# Fitting a nanobody to a bacterial PIN domain

How does a binder cover hydrophobic side chains that lie among charged ones? The target here, a bacterial PIN domain-containing protein, offers a largely helical site where leucines, isoleucines and valines mix with glutamates and aspartates. Shielding nonpolar surface from water is usually favorable, while burying a carboxylate without a partner is costly, so each side chain of the nanobody has a balance to strike.

Target sequence: MAKVYIETSIVSYLTARPSNNLIAAAWQKGTADWWETQRKRFSLYISEVVIEEAGRGDESAASRRLAILEDIEILQLDEKSVELSKALIGEGGIPKKALDDALHVAVSAVNRMDFLLTWNCRHIDNAEKKPKIRAIIENHGYHCPEIATPIELMGVYDDD

Starting nanobody: QVQLVESGGGLVQPGRSLRLSCAASGYIFELYTQAWYRQAPGKQRELVASIYRDGSTNYADSVKGRFTISRDNGKNTVYLQMNSLKPEDTAVYYCNVLAGVYWGQGTQVTVSS

Predicted complex (target, then binder):
């Protein structure tokens, strides 16, 4: 089975209250559809970074996010992942202010994920940034996972 | 492997103080939120205090002003200073990291005359 790393934004969209913003509501629906119809095709992983981020903020909201993660395998953050995250920042792939984004990318690469599933289009799934992110990862001896949104990882093209 | 070992619990009279310690190993200590939880008999485990990566803290309303969470990154240790203890603080206190993923064995605190 292909290995998918679930980045924190996926969990946020799965558990967020319905939005009146049309774009956010569409992303919520796309995430729920992927989760309900597609996730069984894959081996799912999160990391300690996802748990740390999901536990922040309002206690009630954090509890809902953490409940989704309860049975998902947790990748432990190791020194190789920290070193690669520093390279992603220092070589200009991800800004210094986005350390957690760099850690998500690094841990997924070090642990040989096939996909990194995310809605973070600013720092992770950004078309202008991804070529540099990939080059940094591969220059350090790792395989870069395919970075995708839930809509891009649907197995069916033909209808709803 | 992650290990969390609590110490410092005991039997104390109301109004007195205790300091709990949690020695941690097996993870990168300074990257994650450390927390104290407690569980009284027949009740659900509840958050008491958290200390975040940036050093900011959060407390349950029932302990604000009486309890202080702190840590020493050099010793990989989290502390809970408990002042003005009340009988309702009686519980097993657990050290936690990663929002409930890793737990210590707990240390009993009993506040009684």

Residues are numbered sequentially along each chain, without an antibody numbering scheme. At the outset, the nanobody's CDR1 loop forms hydrogen bonds from G26, Y32 and T33 to the target's Q76, E48 and E52, respectively. In CDR2, R53 pairs with target D100. In CDR3, L98, A99 and V101 together cover target E48, I51, E52 and L66.

All structures and binding effects described here come from computation, not experiment. Each step makes one change to the parent, the best nanobody so far.

## Step 1: R53Y

R53Y, in CDR2, is predicted to bind worse than the parent, so R53 stays. The arginine forms a salt bridge with target D100, although it also lies near the positive charge of target R56. The tyrosine variant cannot be placed reliably, leaving its contacts unknown. A neutral ring cannot form a salt bridge, which suggests that the pairing is worth the nearby repulsion.

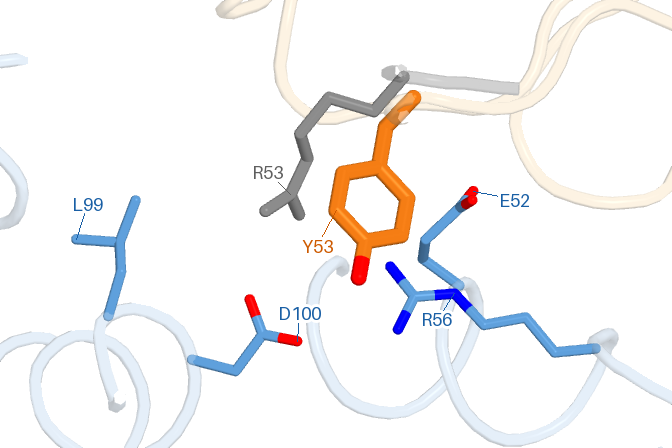
R53Y near target E52, R56, L99 and D100, with the old side chain in gray, the new one in orange and target residues in blue. Here and below, any dashes link polar atoms that lie close in one sampled model; the text follows the consensus of the predictions, so the two can differ.

## Step 2: L98Y

L98Y, in CDR3, scores far below the parent and is discarded. The leucine rests against target E48, I51 and E52, all on one helix. The model gives no trustworthy arrangement for the tyrosine variant, so crowding by the larger ring is only a possibility.

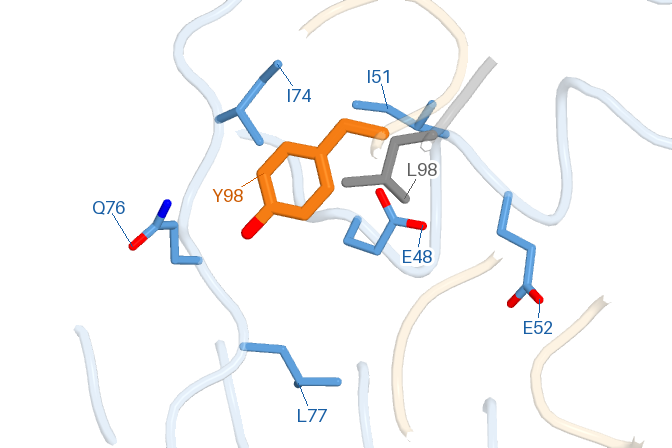
L98Y beside target E48, I51 and E52.

## Step 3: L31Y

L31Y, in CDR1, is predicted to bind better. The leucine only grazes target E52 and L77, whereas the tyrosine settles against target L77, V82 and L103. The nanobody's I28 also gains contact with target D78 and E79. The ring probably helps by reaching a hydrophobic patch that leucine leaves mostly uncovered. Y31 is carried forward.

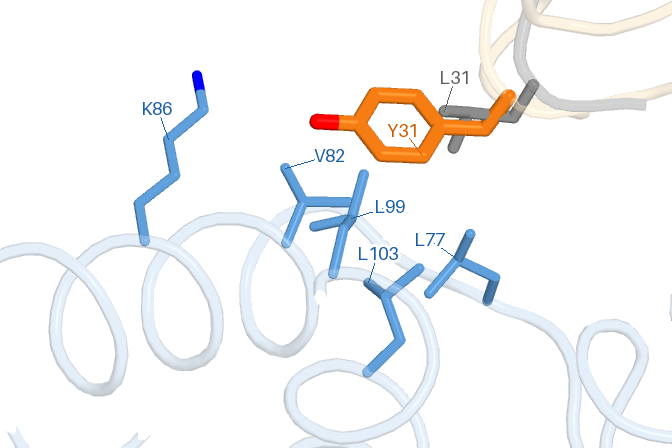
L31Y among target L77, V82, K86, L99 and L103.

## Step 4: Y32F

With Y32F, the next position in CDR1, predicted binding is stronger. The parent's tyrosine touches target E48 and forms a hydrogen bond to it. Phenylalanine gives up that bond but lies against target E48, E52 and L77, while the nanobody's L98 loses contact with E52. Removing the hydroxyl may let the ring sit more snugly, a reminder that a hydrogen bond does not always repay the water it displaces. F32 joins the parent.

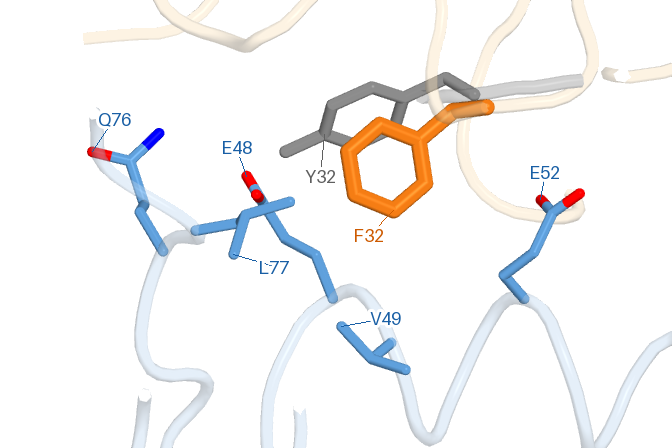
Y32F with target E48, V49, E52, Q76 and L77.

## Step 5: Y31H

Y31H is expected to hurt binding. Of the three target residues that tyrosine reaches, histidine keeps L77 and loses V82 and L103. Its smaller, more polar ring seems less suited to spanning this hydrophobic patch, much as leucine fell short of it. The parent keeps Y31.

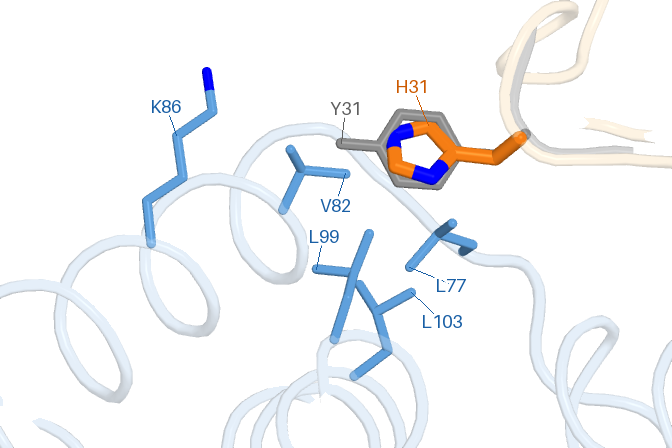
Y31H facing target L77, V82 and L103.

## Step 6: V101R

V101R, in CDR3, scores above the parent. Valine touches target I51 and I74. Arginine preserves both contacts and adds a hydrogen bond to the backbone of target L69. Its hydrocarbon stem apparently does the work of valine while its tip reaches a polar partner farther away. R101 is adopted.

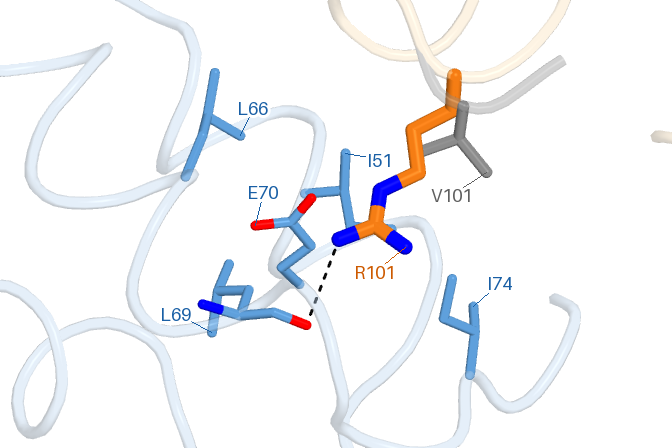
V101R with target I51, L66, L69, E70 and I74.

## Step 7: A99N

A99N, in CDR3, is predicted to be harmless but no improvement. Both side chains touch target L66, and asparagine adds hydrogen bonds to the backbone of target I51 and E52. The cost of taking its amide out of water may cancel what those bonds provide. A99 remains.

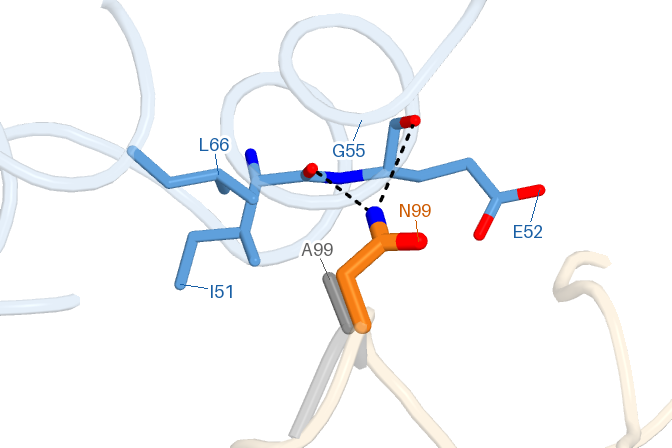
A99N near target I51, E52, G55 and L66.

## Step 8: R101S

Predicted binding is weaker with R101S. Serine only brushes target I51, and it loses both the contact with target I74 and the hydrogen bond to target L69. Together with the valine result, this suggests that the position rewards a nonpolar stem and a long reach, which a short polar group cannot supply. R101 is retained.

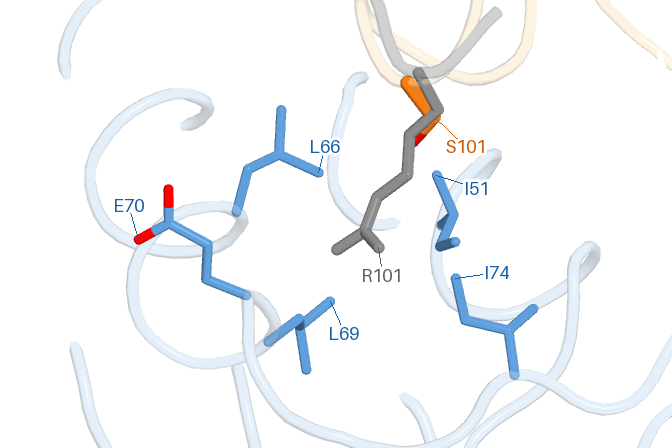
R101S beside target I51, L69 and I74.

## Step 9: L98R

L98R is predicted to be harmful and is dropped. Arginine leaves leucine's partners, target E48 and I51, to lie against target G55 and L66 and form a hydrogen bond to the G55 backbone. The nanobody's A99 shifts from target L66 to E48 and I51, its R101 gains a bond to the backbone of target E70, and its I28 loses target D78. Despite the nearby glutamates, the new charge finds no salt bridge, and accommodating the long side chain may cost more than the new bonds return.

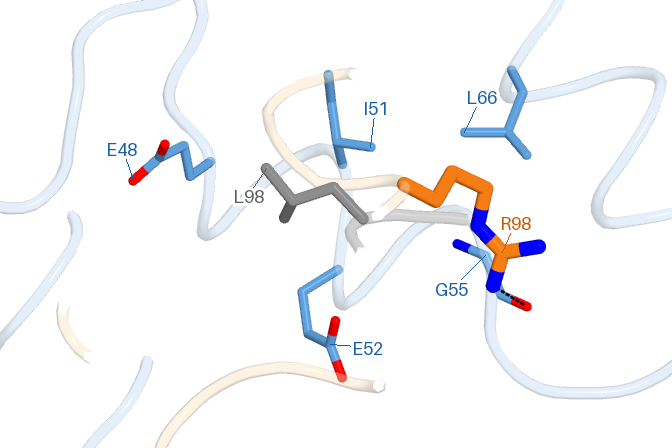
L98R with target E48, I51, E52, G55 and L66.

## Step 10: T33Y

T33Y, in CDR1, is predicted to bind far worse. Threonine holds target E52 through hydrogen bonds from both its backbone and its side chain. Tyrosine keeps the backbone bond, but its ring merely leans on the glutamate. Its hydroxyl probably sits too far out to replace threonine's, so the carboxylate loses a partner. T33 stays.

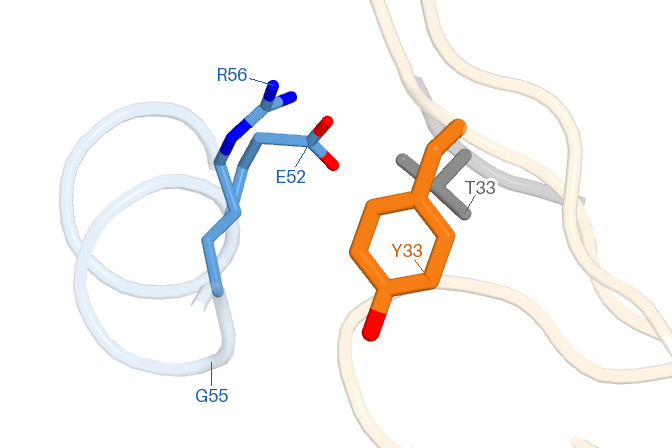
T33Y next to target E52, G55 and R56.

## Step 11: T33F

T33F also scores far below the parent and is set aside. Phenylalanine keeps the backbone bond to target E52 and touches target E52, G55 and R56, yet threonine's side-chain bond is again missing. Broader contact does not compensate. Because both aromatic changes remove that bond and add bulk, the two effects cannot be separated.

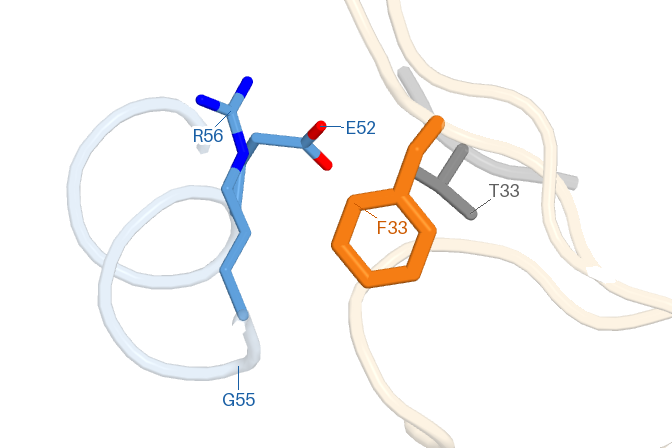
T33F next to target E52, G55 and R56.

## Step 12: L98Y

L98Y, now made in a parent carrying Y31, F32 and R101, is predicted to bind worse. This time the tyrosine can be placed: it touches target E48 and forms a hydrogen bond to it, but lacks leucine's contact with target I51. An unfavorable result in two backgrounds suggests that the rigid ring fits poorly here. L98 is kept.

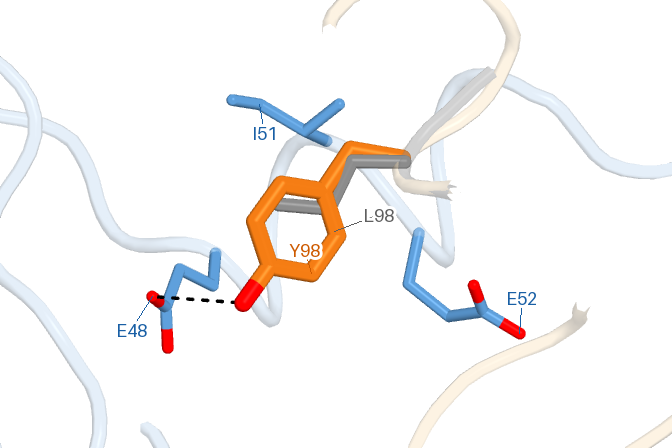
L98Y against target E48, I51 and E52.

## Step 13: Y27R

Y27R, in CDR1, is expected to hurt. Tyrosine makes only glancing contact with target E48, while arginine forms a salt bridge with target E79. Elsewhere, the nanobody's G26 loses its backbone bond to target Q76, its I28 loses target E79, and its A99 loses target L66. Its L98 gains contact with target E52, and its Y102 bonds to target E48. The salt bridge appears to come with a less favorable fit overall, so Y27 remains.

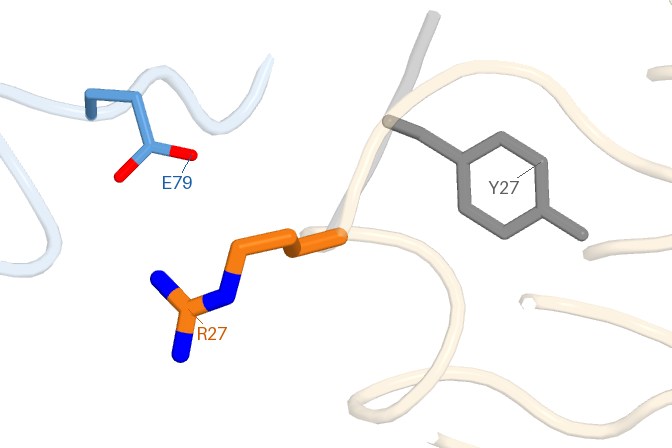
Y27R near target E79, with the old nanobody laid onto the new pose.

## Step 14: F32D

With F32D, predicted binding is much weaker. Aspartate touches only target E52, giving up the ring's contacts with target E48 and L77. The nanobody's I28 loses target L77 and E79, and its T33 loses the backbone bond to target E52, although its R53 gains a salt bridge to that glutamate. Lost nonpolar contact and a negative charge beside two acids are both likely causes. The parent keeps F32.

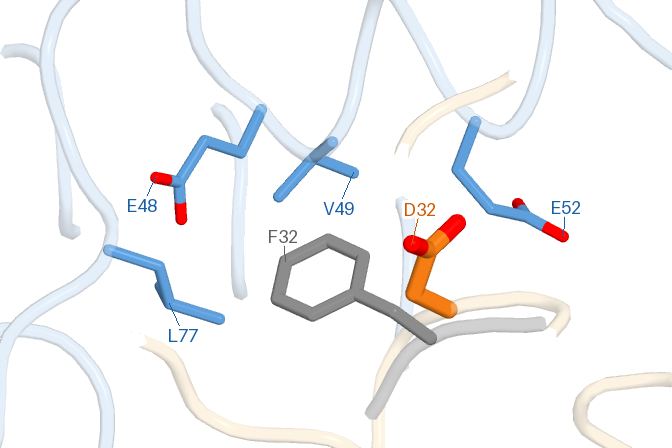
F32D among target E48, V49, E52 and L77.

## Step 15: L98M

L98M scores about level with the parent and is not adopted. Methionine keeps leucine's contact with target E48 but not the one with target I51. That contact therefore seems dispensable, and its loss alone is unlikely to explain the tyrosine and arginine results.

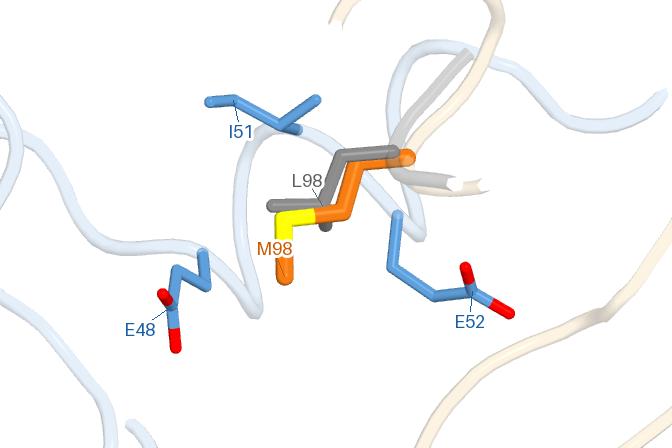
L98M beside target E48, I51 and E52.

## Step 16: L98Q

L98Q leaves predicted binding essentially unchanged, so leucine stays. Glutamine loses target I51, touches target E48 and forms a hydrogen bond to it, just as tyrosine does in step 12. The contacts thus do not explain why the two fare differently. One reading that fits every variant here is that medium-sized, neutral side chains are tolerated and larger ones are not.

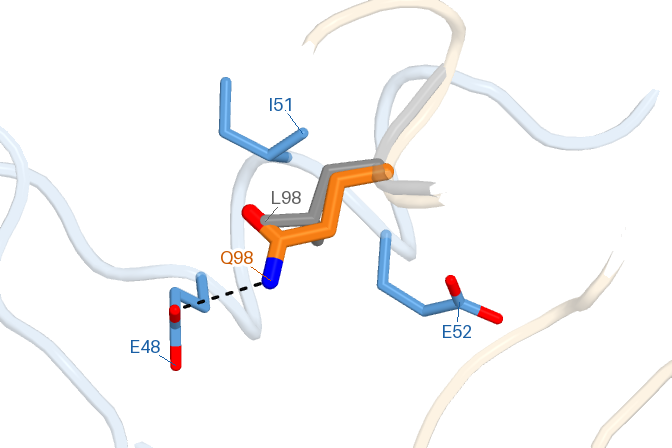
L98Q beside target E48, I51 and E52.

## Step 17: G26Q

G26Q, in CDR1, is predicted to be very harmful and is rejected. Glycine's backbone bonds to target Q76, whereas glutamine makes no lasting contact with the target. The nanobody's I28 loses target D78 and E79, and its A99 loses target L66. New contacts do not make up for this: its L98 touches target E52, while its R101 forms a salt bridge and its Y102 a hydrogen bond with target E48. Glycine may allow a loop shape or a close approach that glutamine cannot.

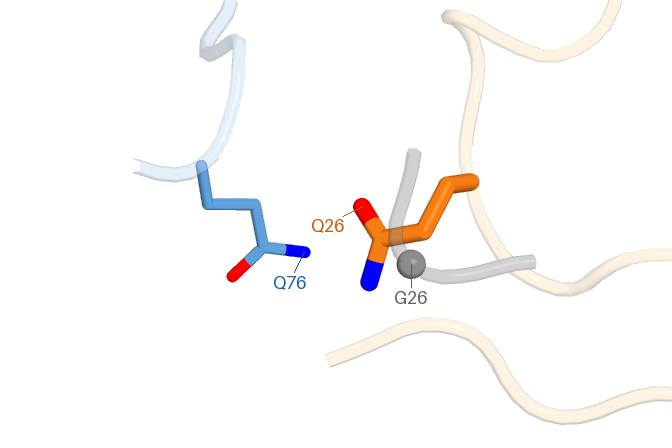
G26Q near target Q76, with the old nanobody laid onto the new pose.

## The resulting design

The best design carries L31Y, Y32F and V101R. It is predicted to bind far better than the starting nanobody, and its interface is modelled with confidence.

Final sequence: QVQLVESGGGLVQPGRSLRLSCAASGYIFEYFTQAWYRQAPGKQRELVASIYRDGSTNYADSVKGRFTISRDNGKNTVYLQMNSLKPEDTAVYYCNVLAGRYWGQGTQVTVSS

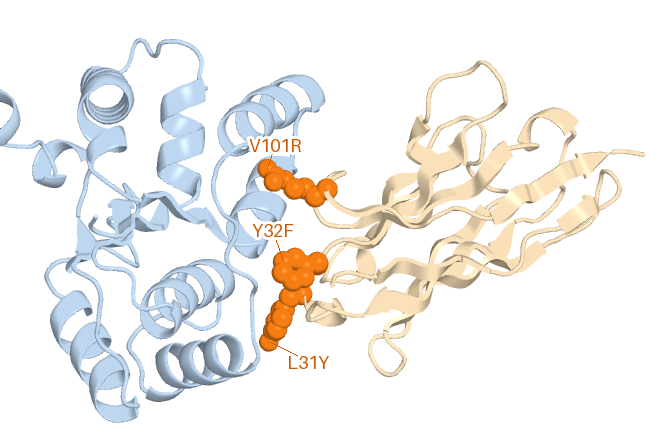
The whole final complex, with the target in pale blue, the nanobody in pale orange and the side chains that differ from the start as orange spheres.

## What this target wants from a binder

The predictions favor a CDR1 that combines nonpolar coverage with well-placed hydrogen bonds. Position 31 does best with a large ring, tyrosine, that reaches target L77 and V82. Position 32 does best with nonpolar phenylalanine against target E48, E52 and L77, and I28 adds contact along target L77 to E79. The models also favor keeping glycine at 26, with its backbone bond to target Q76, and the small hydroxyl-bearing T33, which holds target E52.

In CDR2, they favor arginine at 53, paired with target D100. In CDR3, they favor arginine at 101, long enough to cover target I51 and I74 and bond to the L69 backbone. Position 98 accepts leucine, methionine or glutamine, and position 99 accepts alanine or asparagine.

The predictions argue against aromatic rings at 33, tyrosine at 53, tyrosine or arginine at 98, an acid at 32, and shorter side chains at 31 or 101. They also caution against judging a change by one new hydrogen bond or salt bridge: as with arginine at 27, a local gain can come with losses across the rest of the interface.